# Fitting a minibinder to a flavodoxin-like protein

The surface this binder covers has two parts: a helical stretch near the target's C-terminus, where nonpolar side chains mix with lysines, and a neighboring cluster of loops. The target is a flavodoxin-like protein from Kosmotoga, and the binder is a helical miniprotein of 65 residues.

Target sequence: MKILILYSSKTGTTEKCARLLSKYLKSENSVVDLAKAGEVNPNEFDGIILGSCIRVGRIPGNVKKFVEKNLELLKKKRLGVFLCMGETQDRFEEYLSNNFSKDFLDSCVAKGYFGGEFNFDKMGFIVRKVIKKMSEGREYPSIKVENIRKFAEDFERGS

Starting binder: SLEPITEEELEELLRENGIETPAEIDALIDELRNVPGIPQDDPDMPALRRNFIETLERIKRKRAQ

Predicted starting complex, target first:
């Protein structure tokens, strides 16, 4: 099975998750930024995994447009979707249903909540201090590495 | 409940880091507004971000007179 991982990332967290997923997949795979999807032919792949960030409960417009334009092709492939988000896993199913059609989601063999992160390395010192102060006594958003491993297993199961 | 950074603490942090001008304060406000990954479902974090931004606005006004 040859797998295409398409991602859309604002801060690099979704890209990081896509590359971790790539390492956990046993199948041959390619990691491609959705902005460069025109440089690949999806028909050359048996599986397609779409990764997206969430901002204020919404996927980026380019992800939405890609799914709309390619829905019938995507439904013919082994299909997976994952979200990178700072909100808790309790909101995952709600955000999926709010951002993707039932047809798309019903076609997915795996759906992954990969979590999120504060990218402290990309913050200025003052903003980092403010975010850390805001987070006192709270759990930080974190990438859910075990969920990425399970997604890879579920996606490749019976392939 | 909210435990915001105090105006005094933020003033000190600004001085220690040489943040002096309204434009520098505006840049911090813009950075803080655009921090990714703040969970919108947290009962307090959106309000805490707003409080920090409002505190920076007050400091900016005080420095302008």
């Amino acid at each position: 099975m040859k797998i295409l991982i398409l991602y859309s990332s604002k801060t690099g967290t979704t890209e990081k998750c896509a590359r971790l997923l790539s390492k956990y997949l046993k199948s041959e795979n390619s990691v491609v930024d959705l902005a460069k999807a025109g440089e690949v032919n999806p028909n050359e792949f048996d599986g397609i995994i779409l990764g997206s960030c969430i901002r204020v409960g919404r996927i980026p417009g380019n992800v939405k447009k890609f799914v709309e334009k390619n829905l019938e092709l995507l439904k013919k492939k082994r299909l997976g979707v994952f979200l990178c988000m700072g909100e808790t896993q309790d909101r995952f199913e709600e955000y999926l249903s709010n951002n993707f059609s039932k047809d798309f989601l019903d076609s997915c063999v795996a759906k992954g909540y990969f979590g999120g992160e504060f990218n402290f390395d990309k913050m200025g010192f003052i903003v980092r201090k403010v975010i850390k102060k805001m987070s006192e006594g709270r759990e930080y958003p974190s990438i859910k590495v075990e969920n990425i491993r399970k997604f890879a297993e579920d996606f490749e199961r019976g392939s | 409940s909210l435990e915001p950074i105090t105006e005094e603490e933020l003033e000190e942090l600004l001085r220690e880091n040489g943040i002096e001008t309204p434009a520098e304060i505006d840049a911090l406000i813009d950075e803080l507004r655009n921090v990714p990954g703040i969970p919108q479902d947290d009962p307090d974090m959106p309000a805490l971000r707003r409080n920090f931004i409002e505190t920076l606005e007050r400091i900016k006004r005080k420095r302008a007179q």

The structures and binding effects described here may be plausible, but all are computed and none is measured. Each candidate makes a substitution in the best design so far and is compared with it. At the outset that is the starting binder, which the model cannot place on the target with confidence.

## The central loop and other binder positions

The first candidate, I38Y, is expected to reduce affinity. It swaps a branched aliphatic side chain in the binder's central loop, between helices 2 and 3, for a larger aromatic one. Neither version docks reliably, so contacts cannot explain the decline. I38 stays.

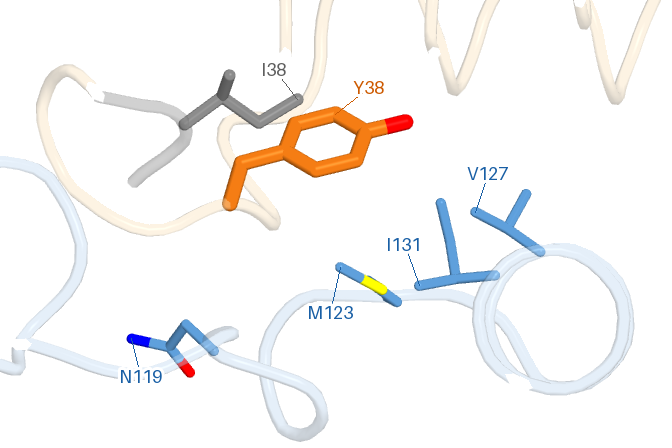
I38Y near target N119, M123, V127 and I131, with the old binder laid onto the new pose; in the close-ups the old side chain is gray, the new one orange and target residues blue. Only one of the repeated predictions is pictured each time, with dashes for its possible hydrogen bonds; some don't hold up in repeat predictions, and the text doesn't count them.

With V35S, in the same loop, computed binding goes down. Serine is smaller and more polar than valine, so it offers less nonpolar surface to bury. That is a possible cause, though the placement is uncertain both before and after. The substitution is dropped.

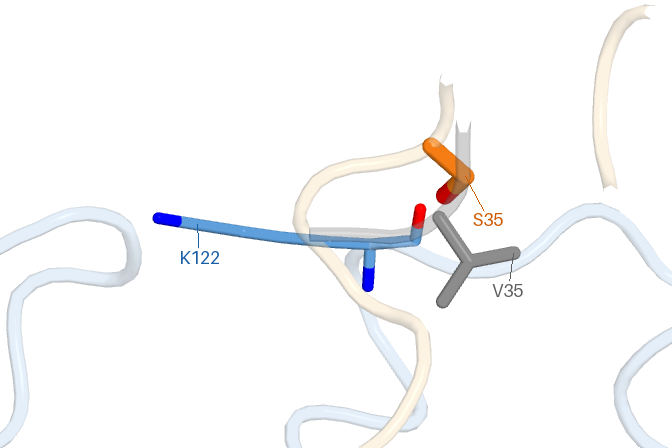
V35S and target K122, with the old binder laid onto the new pose.

E31F, in binder helix 2, is disfavored by the calculation. An aromatic ring replaces a carboxylate, giving up charge and hydrogen bonding for hydrophobic bulk. The binder still finds no settled position, and E31 is retained.

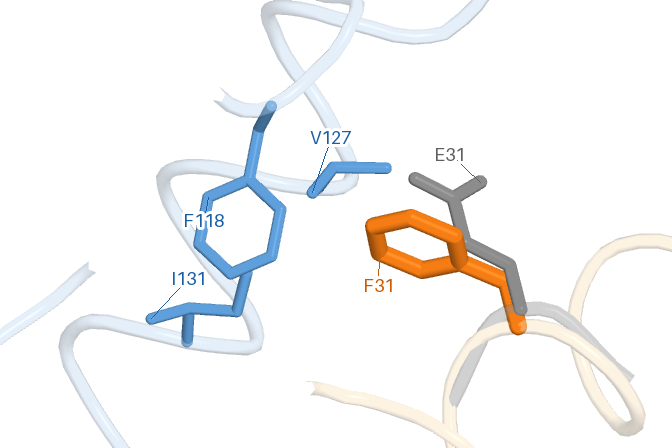
E31F near target F118, V127 and I131, with the old binder laid onto the new pose.

I5K leaves predicted affinity about where it was. The lysine adds a flexible, positively charged side chain to the binder's N-terminal loop, but makes no consistent contact with the target. It is not carried forward.

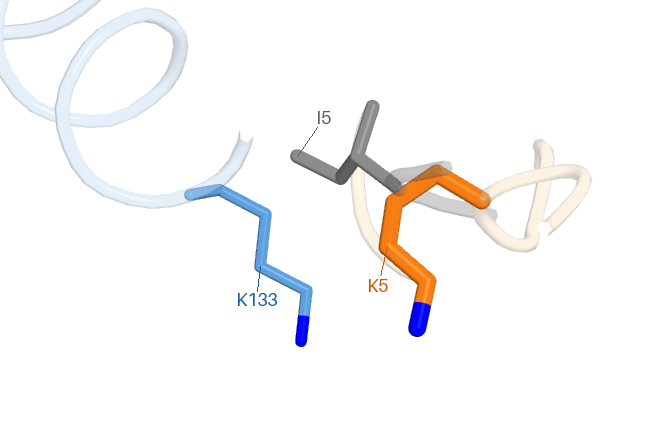
I5K shown with target K133.

Computed binding also changes little with M45Y, which puts a rigid ring in place of a flexible methionine in binder helix 3. Docking remains uncertain with either residue, and the starting binder is still the best design so far.

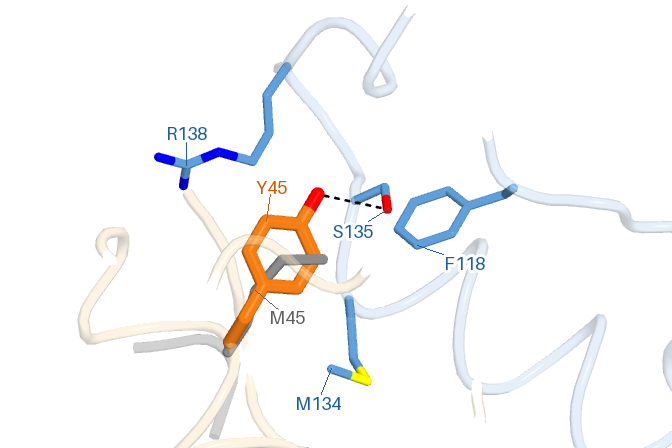
M45Y shown with target F118, M134, S135 and R138.

## Helices 2 and 3 and the loop between them

F52Y, further along helix 3, is expected to enhance affinity. Where the phenylalanine version had no reliable placement, the binder now docks with Y52 against V130 and M134 of the target helix. Tyrosine keeps the ring that suits these nonpolar side chains and adds a hydroxyl, which might be more comfortable at a partly exposed edge. No hydrogen bond from it to the target is seen, so its advantage is not fully explained. This candidate becomes the best design so far.

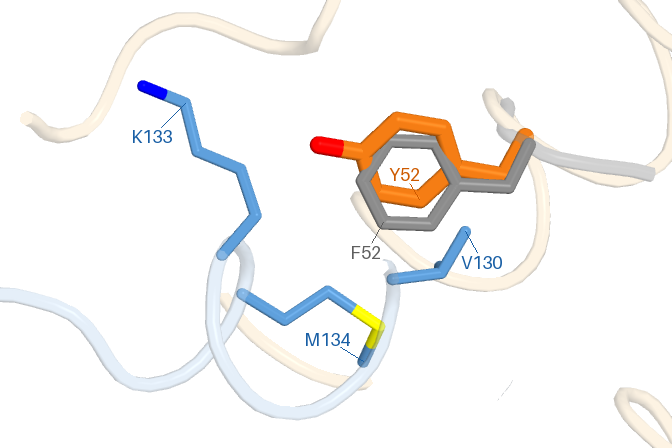
F52Y shown with target V130, K133 and M134.

L32V makes the design far less likely to bind, by the model. L32 projects from binder helix 2 onto target V130, and with valine the binder loses its defined position. Valine is a carbon shorter and less at home in a helix, so lost reach, a less stable helix or both could be responsible. Leucine stays.

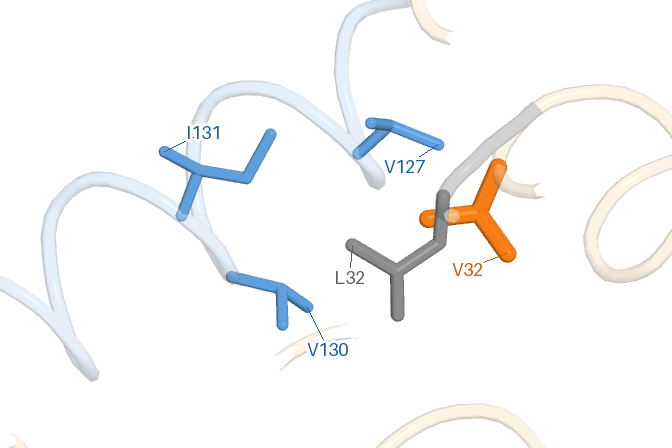
L32V shown with target V127, V130 and I131.

P36A is predicted to be harmless, though no better. Proline and alanine at this loop position both rest against target T11, and in the variant binder P39 also reaches target E87. The contact with T11 apparently does not need the proline ring. Without a clear gain, P36 is kept.

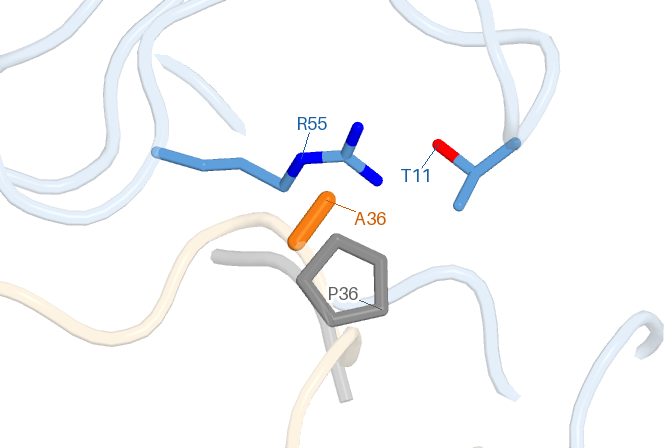
P36A shown with target T11 and R55.

The calculation rates L28Y about level with the best design so far. In helix 2, L28 touches target I126, while the larger tyrosine spreads over G124, I126 and V127. Binder L14, E31 and L32 pick up contacts with target I126, M123 and I131, respectively, and binder N17 loses I126. A broader footprint need not mean better predicted binding, and the substitution is set aside.

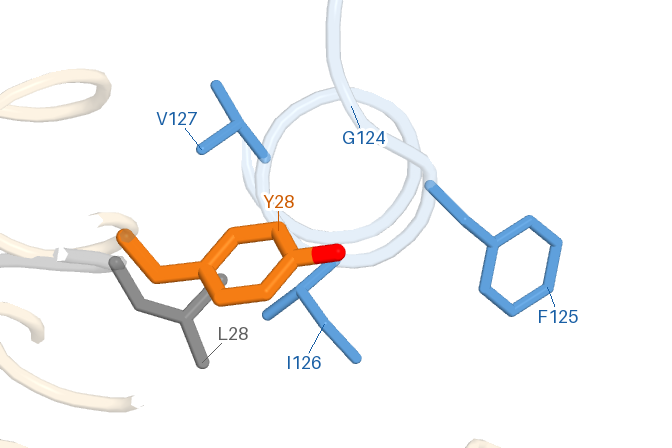
L28Y shown with target G124, F125, I126 and V127.

Computed binding drops sharply with V35A. Binder V35 lies against target I131, a pairing of branched nonpolar side chains, and the alanine version no longer docks reliably. Serine was also disfavored here, which suggests that this position needs valine's nonpolar bulk. V35 remains.

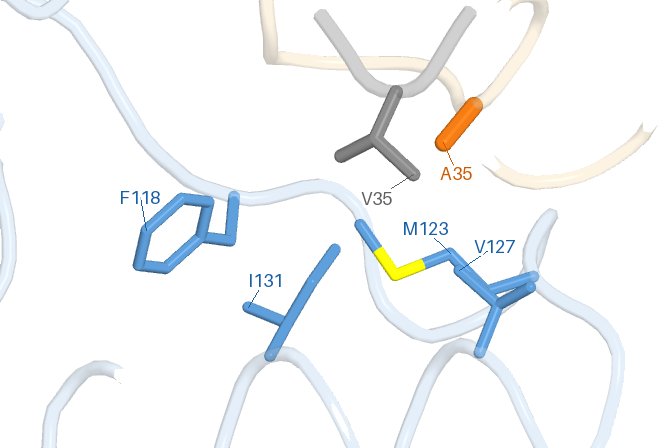
V35A shown with target F118, M123, V127 and I131.

R49Y, in helix 3, is predicted to be very harmful. The arginine only grazes target M134, yet the tyrosine version has no dependable placement. So faint a contact does not explain so large a loss. The arginine may support the binder's own structure, or the ring may fit poorly. R49 is kept.

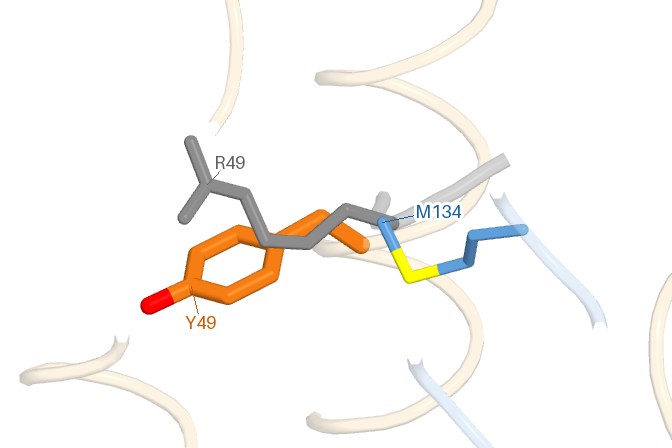
R49Y shown with target M134.

G37M is expected to enhance affinity greatly. Glycine, with no side chain, barely brushes target G86, F118 and P141. Methionine extends from the central loop to contact target T13, C84, M85, G86, G116, E117 and F118. Elsewhere, binder Q40 comes to rest on target V56, and binder E3 gains a backbone hydrogen bond to target K133.

The likely explanation is that these target residues line a pocket that glycine leaves empty. Methionine is long, unbranched and nonpolar, so it can adapt to an irregular space and bury surface there. G37M joins F52Y in the best design so far.

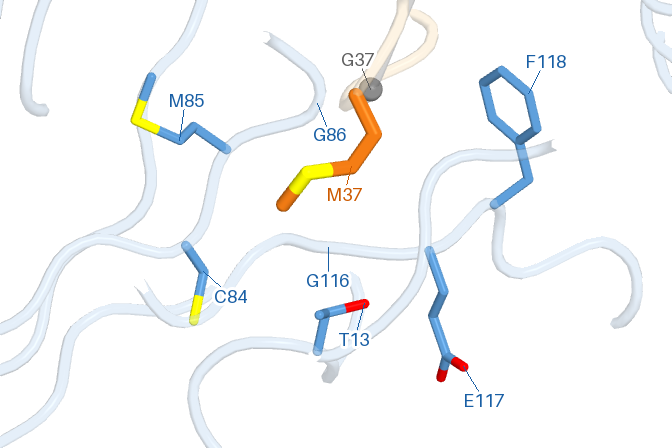
G37M shown with target T13, C84, M85, G86, G116, E117 and F118.

## Along the target helix

L48M is favored by the calculation. Both residues pack from binder helix 3 onto target M134, while binder N17 loses its contact with target F125 and binder M45 its contact with target F118. The more flexible methionine may fit M134 more closely, but the contacts alone do not account for the gain. The best design so far now carries F52Y+G37M+L48M.

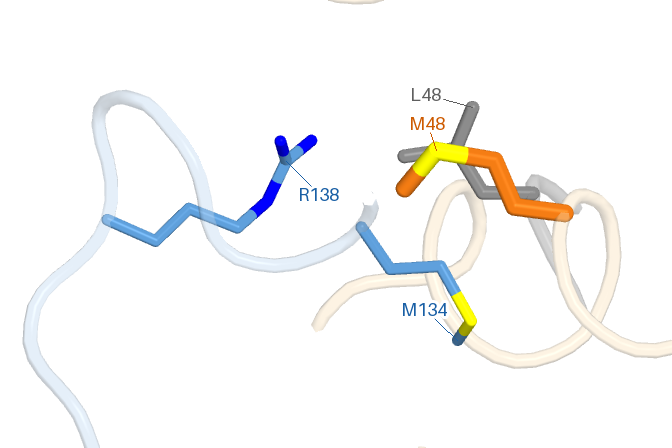
L48M shown with target M134 and R138.

With I5V, computed binding hardly moves. Binder I5 lies across target K129, V130 and K133, whereas the shorter valine makes no lasting contact. Meanwhile binder N17 and I19 settle against target F125 and I126, respectively. These may compensate, although the similar result with lysine suggests that position 5 simply contributes little. I5 is retained.

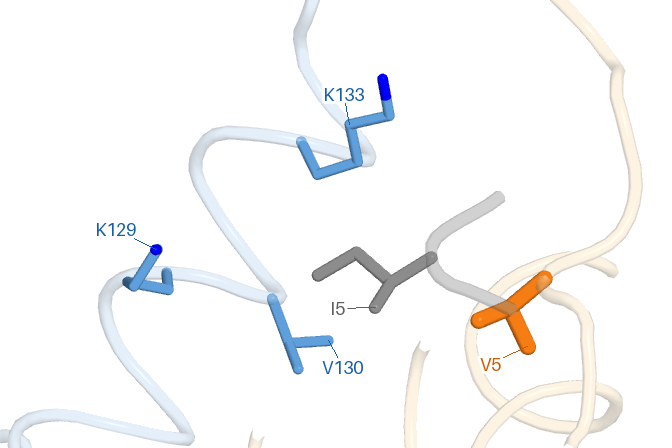
I5V shown with target K129, V130 and K133.

L32V, made this time in the design with three substitutions, is expected to reduce affinity severely. Leucine spans target V127 and V130, but valine reaches only V127. Binder I5 also loses target K129, V130 and K133. New contacts, binder N17 on target F125 and a hydrogen bond from binder N34 to target R55, do not make up the deficit. The result in both backgrounds suggests that leucine's reach to V130 helps seat the binder, and L32 stays.

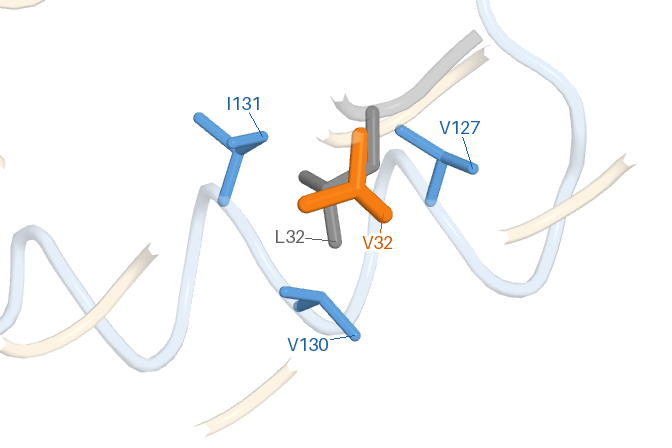
L32V shown with target V127, V130 and I131.

The calculation strongly disfavors E31A. Binder E31 hydrogen bonds to the backbone of target G124 and packs against target V127, and with alanine the docking becomes uncertain. Glutamate can do both jobs because its carboxylate sits at the end of a short hydrocarbon stem. Neither alanine nor the earlier phenylalanine has a side chain that can form this hydrogen bond, which may be why both fare worse. E31 is kept.

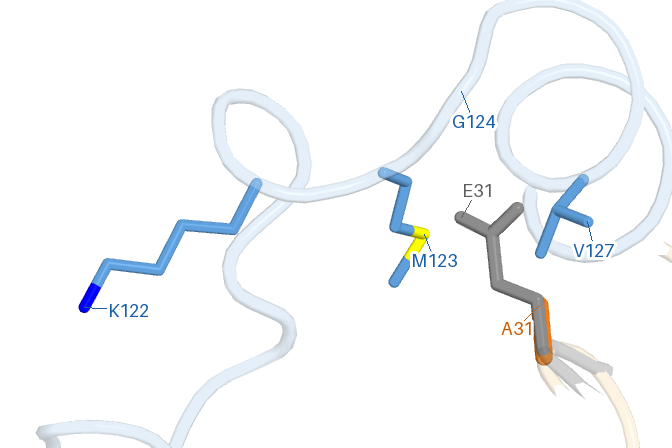
E31A near target K122, M123, G124 and V127, with the variant laid onto the earlier design's pose.

L28I has little effect on predicted affinity. Like leucine, isoleucine packs on target I126. Binder L14, N17 and E31 gain contacts with target I126, F125 and M123, respectively, while binder I5 loses target K129. Taken with the tyrosine result, this suggests a position that accepts several hydrophobic shapes. L28 remains.

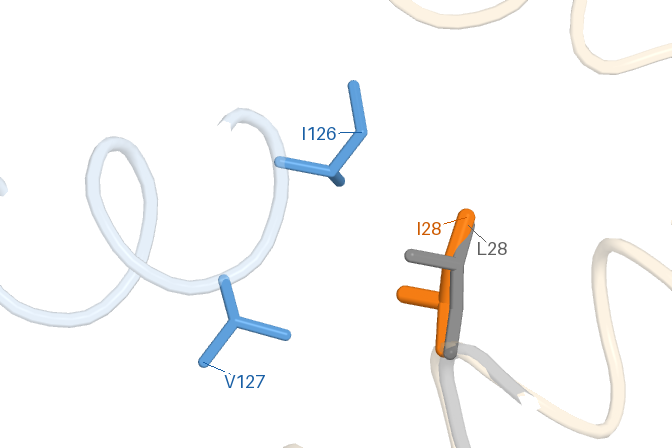
L28I shown with target I126 and V127.

## The edges of the interface

In the current background, P36A makes the design about as likely to bind, by the model. Alanine preserves proline's contact with target T11, even with M37 now next to it in the binder loop. Proline's rigidity seems dispensable here, but removing it brings no benefit, so it stays.

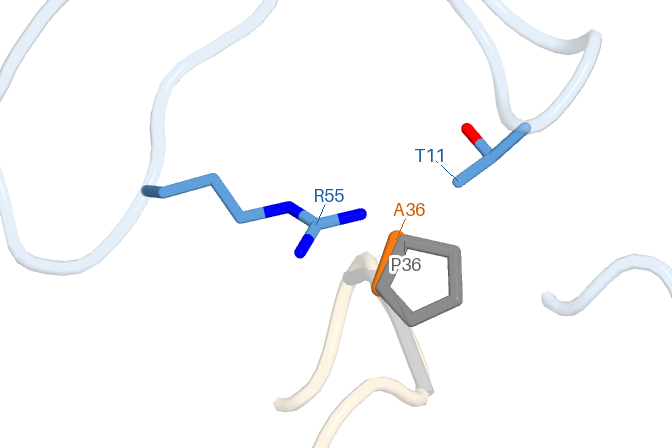
P36A shown with target T11 and R55.

I19V is predicted to be neutral. In the loop between binder helices 1 and 2, both isoleucine and valine only skim target I126, so trimming a carbon probably costs little buried surface. The substitution is not adopted.

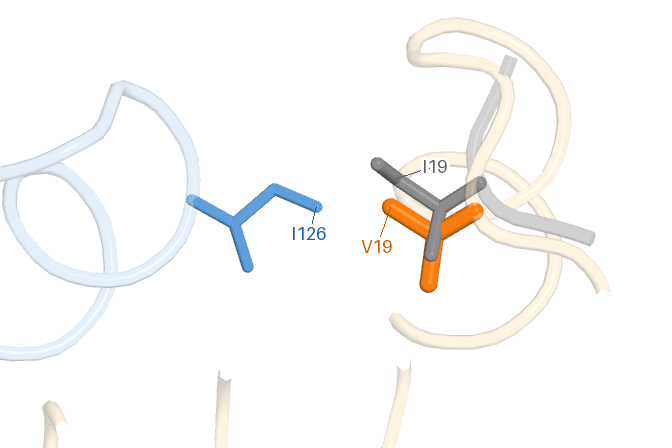
I19V shown with target I126.

## The complete interface

The best design overall is F52Y+G37M+L48M. Its computed binding is far better than that of the starting binder, and the model places it on the target with confidence.

Final binder: SLEPITEEELEELLRENGIETPAEIDALIDELRNVPMIPQDDPDMPAMRRNYIETLERIKRKRAQ

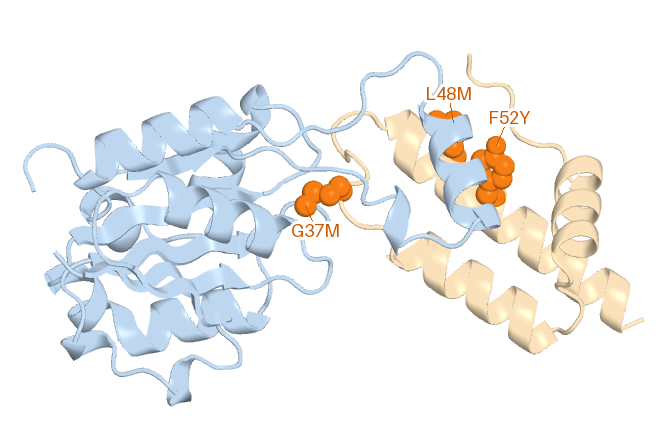
The whole final complex, with the target in pale blue, the binder in pale orange and the side chains that differ from the start as orange spheres.

On this target, the predictions favor a long, flexible nonpolar side chain at binder position 37, reaching in among target T13, C84 to G86 and G116 to F118. Beside it, they favor valine at 35, against target F118 and I131. Along the target helix they favor leucine at 32 to span V127 and V130, methionine at 48 on M134, and tyrosine at 52 on V130 and M134.

Polar contacts border this hydrophobic core. The predictions favor glutamate at binder position 31, which hydrogen bonds to the backbone of target G124. In the final model, binder Q40 and D41 also hydrogen bond to target E87 and T88, respectively, and binder D42 and D44 form salt bridges with target R138. These residues are never varied, so their individual worth is unknown.

Binder positions 5, 19, 28 and 36 tolerate the substitutions tried without a predicted gain. The calculations argue against shortening the side chains at 32 or 35, replacing the glutamate at 31 with a nonpolar residue, and placing tyrosine at 49 or, on less certain structural evidence, at 38.